The target was a Rieske domain-containing protein from unclassified candidate division Zixibacteria.

Target sequence: MADYKVAKLGEVPPGKTKIVTAGKKELVLCNIEGVYYCIDNVCTHDEGPLGEGVLEGDVIECPRHGAQFKVTTGEVVLMPAVVPIATYPVRLQGDQITVTLEG

Starting antibody Fv, numbered sequentially along each chain: VH: QITLKESGPTLVKPTQTLTLTCTVSGFSLTEHSVNWIRQPPGKALEWLGVIGPDGSTNYNAAFMSRLTITKDNSKNQVVLTMNNMDPVDTATYYCARFEKRRRNYYFAYWGQGTLVTVSS VL: DIQMTQSPSSLSASVGDRVTITCKASQDISDYLAWYQQKPGKAPKLLIYDADSLETGVPDRFSGSGYGTDFTFTISSLQPEDIATYFCQQGLVVSFTFGQGTKLEIK

Predicted starting complex, target first:
């Protein structure tokens, strides 16, 4: 298991997302009303880049065909996706945002 | 119809633990975060922390060693617990909720606040 | 933490006067700035968001401007009901911070 520093606090304001890199993975760091969450950047429907999608509340919409996922759980909210996306633990150390990947 | 209301003791002795409850109405705690913010008399507001829809929290580093925020979604209650109270912690305590305005989030909904005095 | 510094700390003005309050951030916060009104014994009320956007139901005599580190809040023609403390808040970086406030009084 490895911890990756992926951003600083000011880089992801409330309601915003940022595509970040942790090891070989591309992830999306989300700020939901002051709390940080992290998901895969790859939509399970069409592999679209979720980090380029719209975040509304705790739901992110894939920019290609509009599949929607709940960022907090990874669950599908709106088809055409049927497979949840992976989520990753986020931890704060001072002004650094750290994501934990497991093998 | 969105409301937040703080309740709890108004007087606490130094070293005691403060427990305040924010009761919410008009929205679900599974859909929105709730923040605690305090205001010492005559001083600036201080953001204390937030609890998210899934129960994850984020605390102001200055307070995180003695601050816990929990909630009960079914009771519409968010609870602030602050250990080892000191007279400098005398303040009006508010719970507040973010709301999106155009692109960004701001504190649009506030409780009425409750004054907590810490003295012997 | 981002420090928010307001000026002046208190202000006395007459009804009909133009009132200006400034807020300075210790680092660039773009337009992630709000202004609040707080009357004695009451919770804060959001007036201005995104530095220059008026909250619904707020009179248009209130306005804001600025970007980056320097922000201005203006009341174009002071009314008796505007007696309050006004303060800014940065919304960019979690551990949100507030200005110390400007007490506005009618002379």
């Amino acid at each position: 298991m490895a911890d990756y520093k992926v951003a600083k606090l000011g880089e992801v304001p409330p309601g915003k997302t940022k595509i970040v890199t942790a090891g070989k993975k591309e992830l999306v760091l989300c700020n939901i009303e002051g709390v940080y969450y992290c998901i895969d950047n790859v939509c399970t429907h069409d592999e679209g880049p979720l980090g380029e999608g719209v975040l509304e509340g705790d739901v992110i919409e894939c920019p290609r065909h509009g599949a929607q996922f709940k960022v907090t759980t990874g669950e599908v909210v709106l088809m055409p996706a049927v497979v949840p996306i992976a989520t990753y633990p986020v931890r704060l150390q001072g002004d650094q945002i750290t994501v934990t990947l497991e093998g | 119809q969105i409301t937040l209301k703080e309740s709890g003791p108004t007087l606490v002795k130094p070293t005691q633990t403060l427990t305040l409850t924010c009761t919410v109405s008009g929205f679900s705690l599974t859909e929105h975060s709730v923040n605690w913010i305090r205001q010492p008399p005559g001083k600036a507001l201080e953001w204390l922390g937030v609890i998210g829809p899934d129960g994850s929290t984020n605390y102001n580093a200055a307070f995180m060693s003695r601050l816990t925020i929990t909630k009960d979604n079914s009771k519409n209650q968010v609870v602030l617990t602050m250990n080892n109270m000191d007279p400098v912690d005398t303040a009006t305590y508010y719970c507040a909720r973010f709301e999106k305005r155009r692109r960004n989030y701001y504190f649009a909904y506030w409780g009425q606040g409750t004054l907590v005095t810490v003295s012997s | 933490d981002i420090q928010m510094t307001q000026s002046p700390s208190s202000l006395s003005a007459s009804v009909g006067d133009r009132v200006t309050i400034t807020c300075k951030a210790s680092q660039d916060i773009s337009d992630y700035l709000a202004w609040y009104q707080q009357k004695p014994g009451k919770a804060p009320k959001l007036l201005i968001y995104d530095a220059d956007s008026l909250e619904t139901g707020v009179p248009d005599r209130f306005s804001g401007s600025g970007y980056g580190t320097d922000f201005t809040f203006t009341i174009s023609s002071l009314q008796p009901e505007d007696i309050a403390t006004y303060f800014c808040q940065q919304g960019l970086v979690v551990s949100f911070t507030f200005g110390q406030g400007t007490k506005l009084e009618i002379k």

All structures and binding effects described here were predicted by computation rather than measured.

Round 1 changed P to N at heavy position 53, in CDR-H2, and came out far ahead of the start in the prediction. The proline had only grazed target Y37, whereas the asparagine formed a hydrogen bond with target D58. An amide can donate to a carboxylate as proline cannot, which probably accounted for the gain. This variant became the running best.

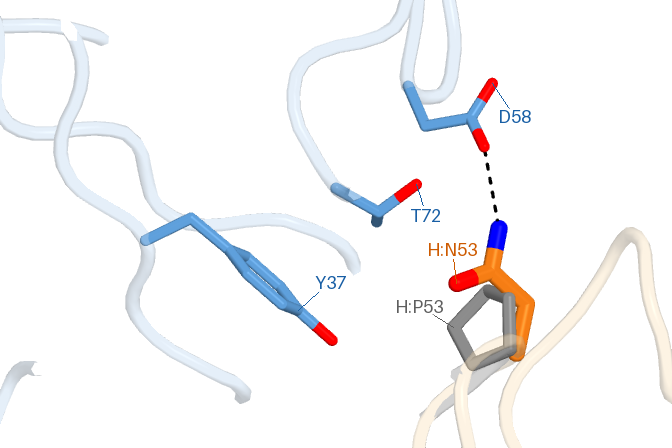
P to N at heavy position 53, with the old side chain in gray, the new one in orange, and target Y37, D58 and T72 in blue. Each close-up shows one of several predicted models, with close polar atoms joined by dashes; a bond that most other predictions lack is treated as absent in the text.

In round 2, V to Y at light position 94, in CDR-L3, was predicted to weaken binding greatly and was dropped. The valine had lightly touched target L9, G34 and Y36. With tyrosine the complex could not be modelled reliably, perhaps because the ring was too large for that space.

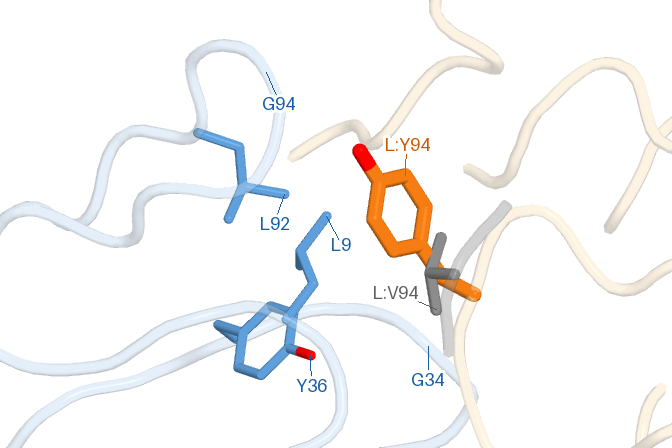
V to Y at light position 94, with target L9, G34 and Y36.

Round 3, Y to H at heavy position 105 in CDR-H3, fell far behind the running best in the prediction. The tyrosine had rested against target P14, G15 and E33, and the histidine variant found no dependable binding arrangement. A smaller, more polar ring may have covered this patch poorly. Tyrosine was kept.

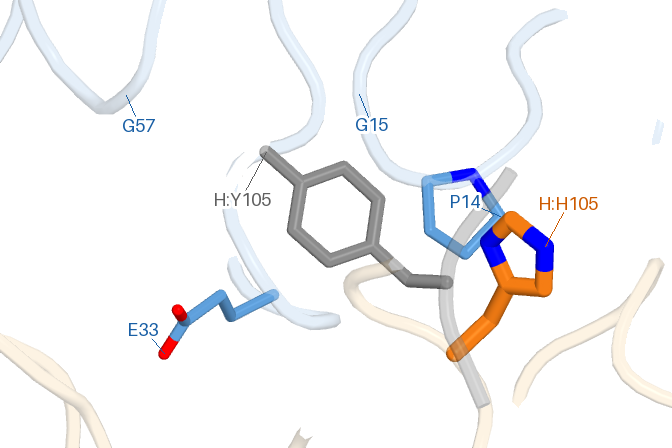
Y to H at heavy position 105, with target P14, G15 and E33.

Round 4 tested N to E at heavy position 104, also in CDR-H3, and binding was predicted to weaken sharply. The asparagine had hydrogen-bonded to target K16. Although glutamate might have paired with that lysine, no reliable complex emerged, possibly because the added negative charge also lay near target E33. The running best stood.

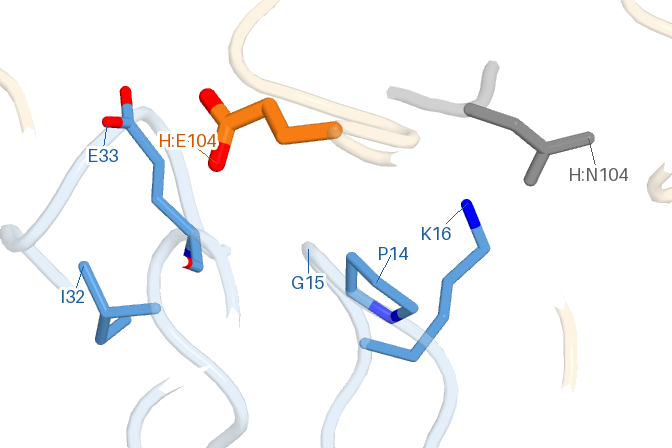
N to E at heavy position 104, overlaid on the earlier pose with target P14, K16 and E33.

With Y to A at heavy position 105, round 5 came out far behind in the prediction and was discarded. Alanine still reached target P14, but no longer G15 or E33. Hydrogen bonds from heavy R103 and N104 to target K16 disappeared, as did that from heavy S33 to the backbone of target E33, although the serine gained packing there. The tyrosine ring thus seemed both to cover the target and to steady its own loop.

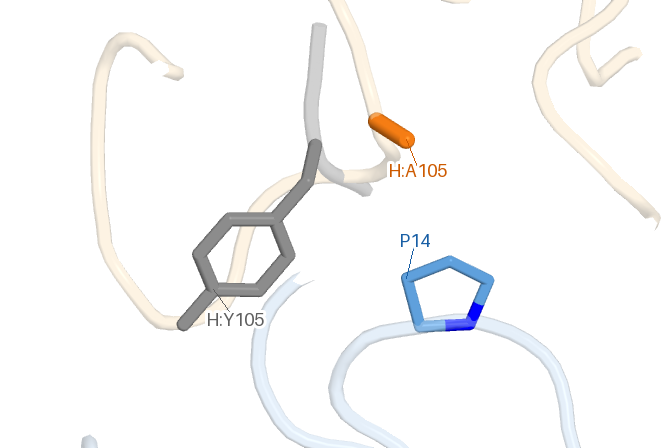
Y to A at heavy position 105 beside target P14, with the old binder overlaid on the new pose.

Round 6 changed H to R at heavy position 32, in CDR-H1, and was predicted to strengthen binding. A hydrogen bond to target E33 became a salt bridge. Heavy S33 traded its bond to that glutamate's backbone for packing, and heavy N104 lost its bond to target K16. The charge pairing apparently outweighed these losses, and the arginine joined the running best.

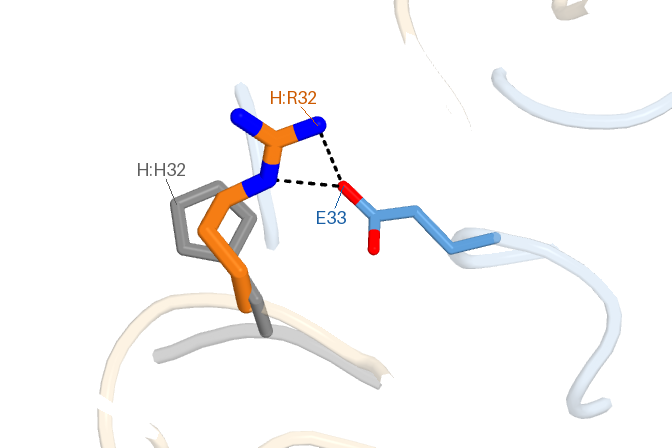
H to R at heavy position 32, with target E33.

Round 7 combined V to R at heavy position 50 with D to I at heavy position 54, both in CDR-H2, and finished far behind in the prediction. The valine had skimmed target E33, G34 and V35, while the aspartate had hydrogen-bonded to target Y37 and lain against it and T72. The variant could not be placed with confidence. Crowding by arginine or loss of the aspartate's bond could have been responsible, and neither replacement was kept.

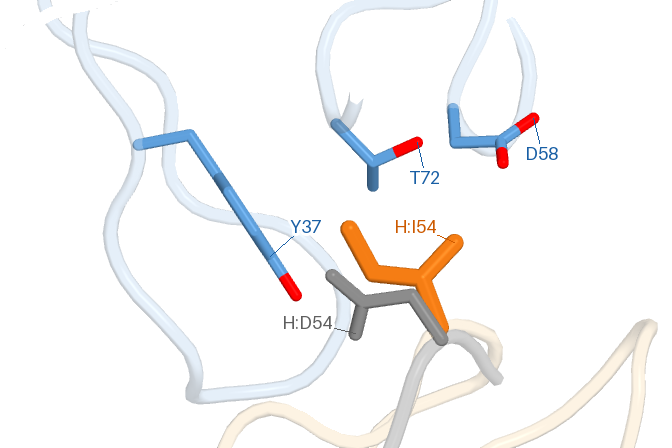
D to I at heavy position 54, overlaid on the earlier pose with target Y37, D58 and T72.

In round 8, N to M at heavy position 58, in CDR-H2, was predicted to weaken binding. Methionine gave up a hydrogen bond to the backbone of target G34 and instead lay against target V35, Y36 and L92. Nonpolar contact seemed a poor substitute for that bond, and asparagine stayed.

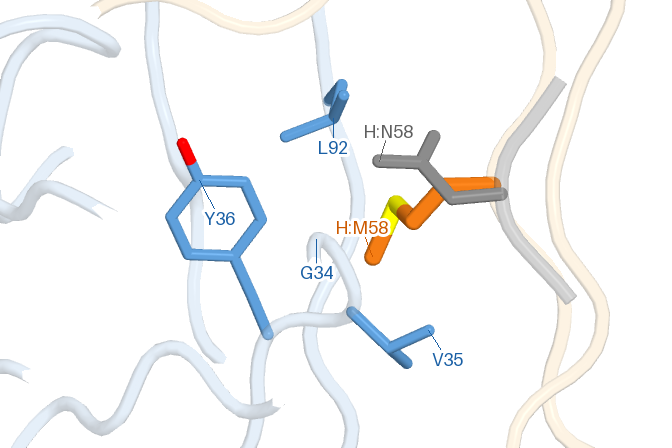
N to M at heavy position 58, with target G34, V35, Y36 and L92.

Round 9, L to I at light position 92 in CDR-L3, came out about level in the prediction. Both isomers packed against target P13, consistent with their similar size and hydrophobicity. Contact between heavy S56 and target Y37 lapsed at no evident cost. The running best was unchanged.

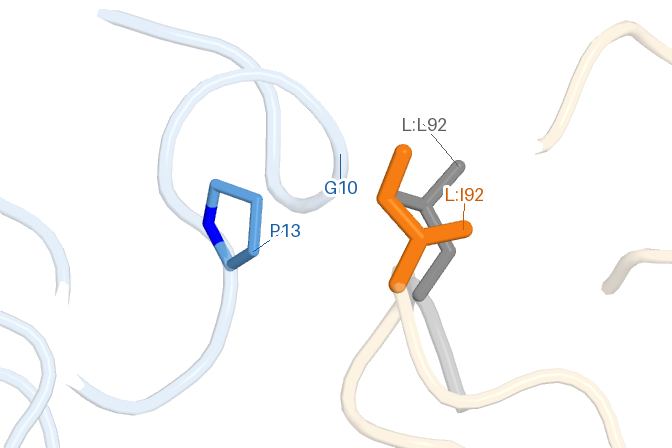
L to I at light position 92, with target G10 and P13.

Round 10 paired S to F at heavy position 56, in CDR-H2, with F to Y at heavy position 98, in CDR-H3, and was predicted to weaken binding substantially. The new residues still met target Y37 and E33, respectively, and heavy V50 gained contact with target V35. These contacts did not explain the decline. Both replacements were dropped.

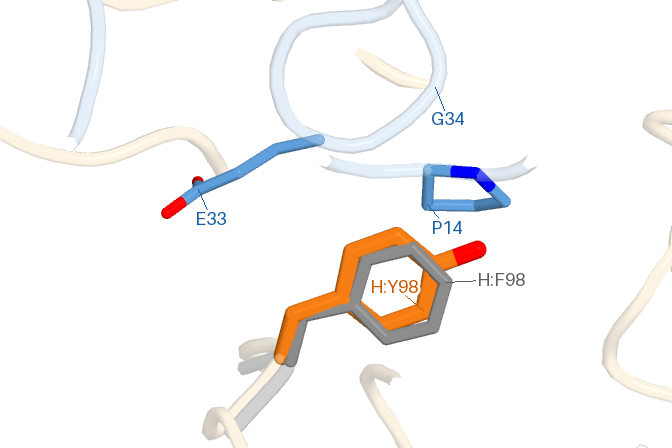
F to Y at heavy position 98, with target P14, E33 and G34.

In round 11, N to Q at heavy position 104 and F to L at light position 96, in CDR-L3, left predicted binding essentially unchanged. Neither amide at heavy 104 held a steady target contact. Leucine lost the phenylalanine's packing against target P14, but light V94 moved into contact with that proline, heavy V50 met target G34, and heavy K100 formed a salt bridge with target E56. These shifts may have balanced out, and the pair was not carried forward.

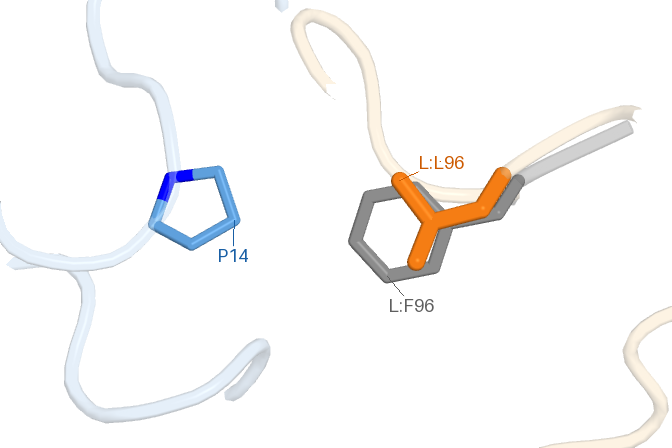
F to L at light position 96, with target P14.

Round 12 introduced S to R at heavy position 33, in CDR-H1, and Y to P at light position 32, in CDR-L1, and came out far behind in the prediction. The serine had fitted against target E33, bonding through both backbone and side chain, and the tyrosine had covered target P13. No trustworthy pose remained. Arginine may have been too bulky, or proline may have removed useful packing and bent its loop. Neither was retained.

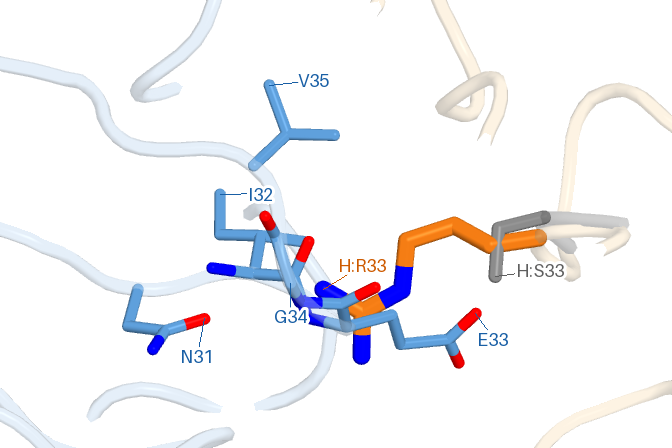
S to R at heavy position 33, overlaid on the earlier pose with target N31, E33 and G34.

Round 13 changed N to D at heavy position 58 and was predicted to weaken binding markedly. The hydrogen bond to the backbone of target G34 gave way to one with the backbone of target Y36, plus contact with target L92. Aspartate, like methionine, lacks asparagine's side-chain donor, suggesting that donation to target G34 mattered. The running best kept asparagine.

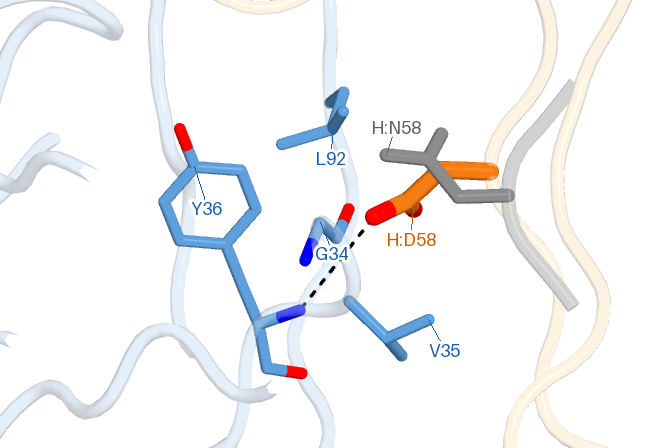
N to D at heavy position 58, with target G34, V35, Y36 and L92.

Together, V to Y at heavy position 50 and N to F at heavy position 104 put round 14 far behind in the prediction. The valine had only brushed target E33, G34 and V35, and the asparagine had held no persistent contact, yet the variant had no reliable placement. There may have been too little room for one or both rings. The pair was set aside.

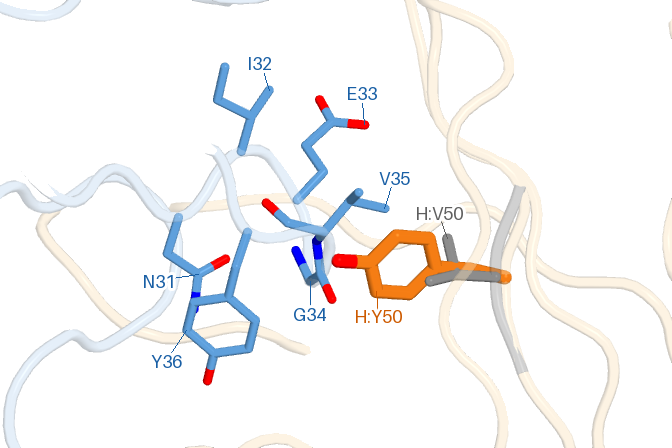
V to Y at heavy position 50, overlaid on the earlier pose with target E33, G34 and V35.

Round 15 combined F to L at heavy position 98 with G to I at light position 91, in CDR-L3, and came out ahead in the prediction. Leucine preserved packing against target E33, while isoleucine, like the glycine, scarcely reached target P14. Heavy S56 lost contact with target Y37. The contacts offered no clear reason for the gain, and neither replacement could be credited alone. Both entered the running best.

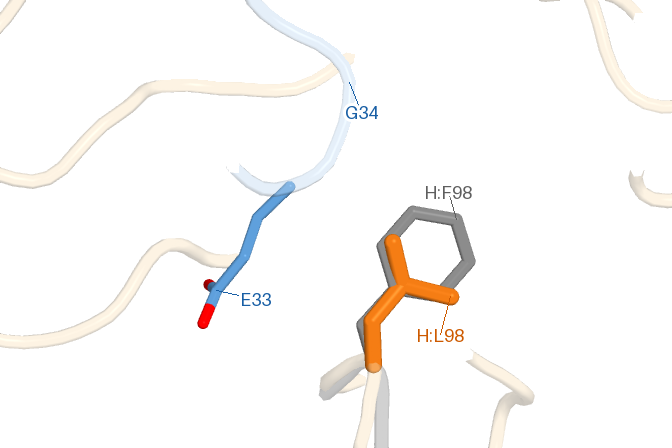
F to L at heavy position 98, with target E33 and G34.

In round 16, Y to R at heavy position 105 was predicted to weaken binding severely and was dropped. Arginine offered a positive charge near target E33, but no credible complex resulted. As with histidine and alanine, the likely problem was the loss of tyrosine's broad face against target P14, G15 and E33.

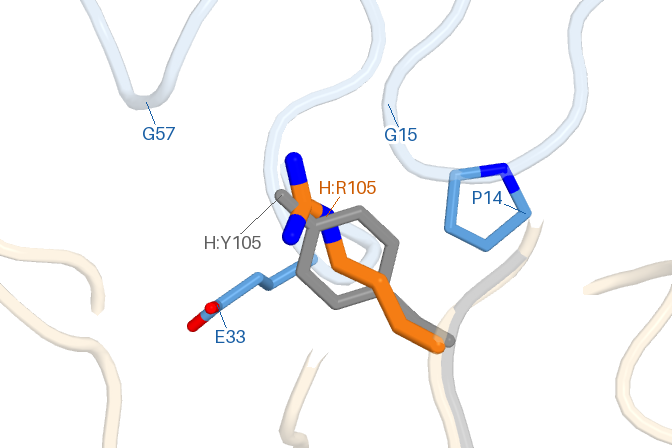
Y to R at heavy position 105, with target P14, G15 and E33.

Round 17, R to I at heavy position 32, came out behind in the prediction. The salt bridge to target E33 was reduced to a glancing contact, although heavy S33 regained its bond to that residue's backbone. This supported the value of a positive charge here, and arginine remained.

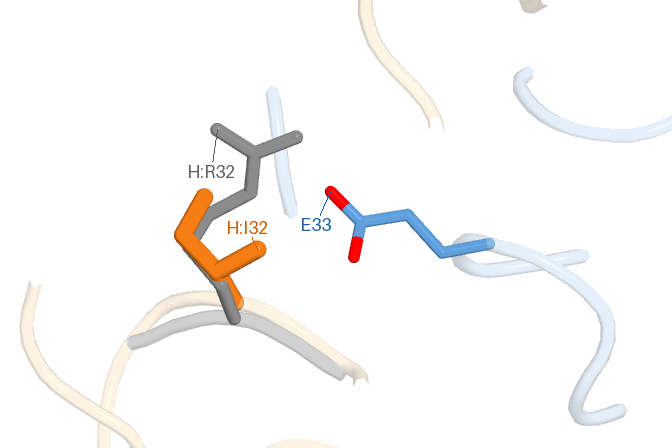
R to I at heavy position 32, with target E33.

Round 18 joined N to G at heavy position 58 with L to F at light position 92 and fell far behind in the prediction. Glycine lost the hydrogen bond to target G34, while phenylalanine spanned target G10 and P13. Elsewhere, heavy V50 met target V35, light Y32 met target K16, and heavy K100 paired with target E56. The lost bond was a plausible cause, given the other results at heavy 58, but the phenylalanine's effect could not be separated. Neither replacement was kept.

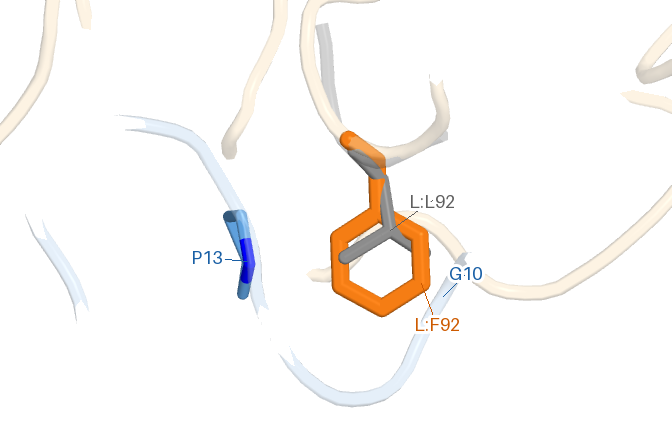
L to F at light position 92, with target G10 and P13.

The best design overall was that of round 15, carrying H to R at heavy position 32, P to N at heavy position 53, F to L at heavy position 98 and G to I at light position 91. It came out far ahead of the start in the prediction, with a confidently modelled interface.

Final sequence: VH: QITLKESGPTLVKPTQTLTLTCTVSGFSLTERSVNWIRQPPGKALEWLGVIGNDGSTNYNAAFMSRLTITKDNSKNQVVLTMNNMDPVDTATYYCARLEKRRRNYYFAYWGQGTLVTVSS VL: DIQMTQSPSSLSASVGDRVTITCKASQDISDYLAWYQQKPGKAPKLLIYDADSLETGVPDRFSGSGYGTDFTFTISSLQPEDIATYFCQQILVVSFTFGQGTKLEIK

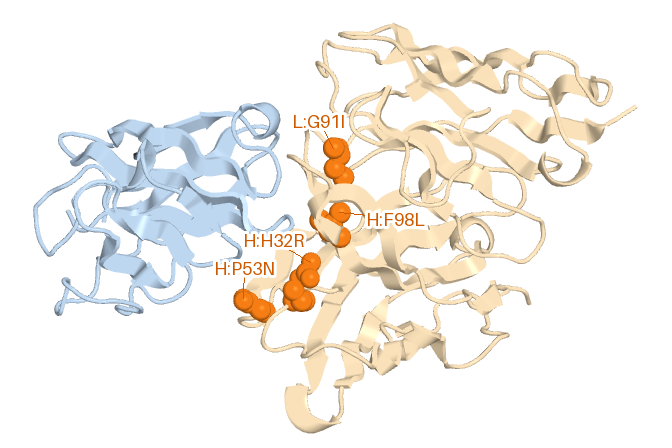
The whole final complex, with the target in pale blue, the binder in pale orange and side chains differing from the start as orange spheres.

Overall, the predictions favored a binder that surrounded target E33 with a positive arginine at heavy 32, a small hydrogen-bonding serine at heavy 33, and a tyrosine at heavy 105 that also covered target P14 and G15. In CDR-H2 they favored asparagines at heavy 53 and 58, bonding to target D58 and the backbone of target G34, alongside heavy D54 against target Y37. Light Y32, L92, V93 and F96 supplied hydrophobic cover for target L9, P13 and P14 and tolerated some conservative change, while heavy L98 and light I91 were favored as a pair. The changes to avoid were giving up the tyrosine at heavy 105 or the amide at heavy 58, placing a negative charge at heavy 104 and, on the weaker evidence of paired replacements, adding bulk at heavy 33, 50 or 56.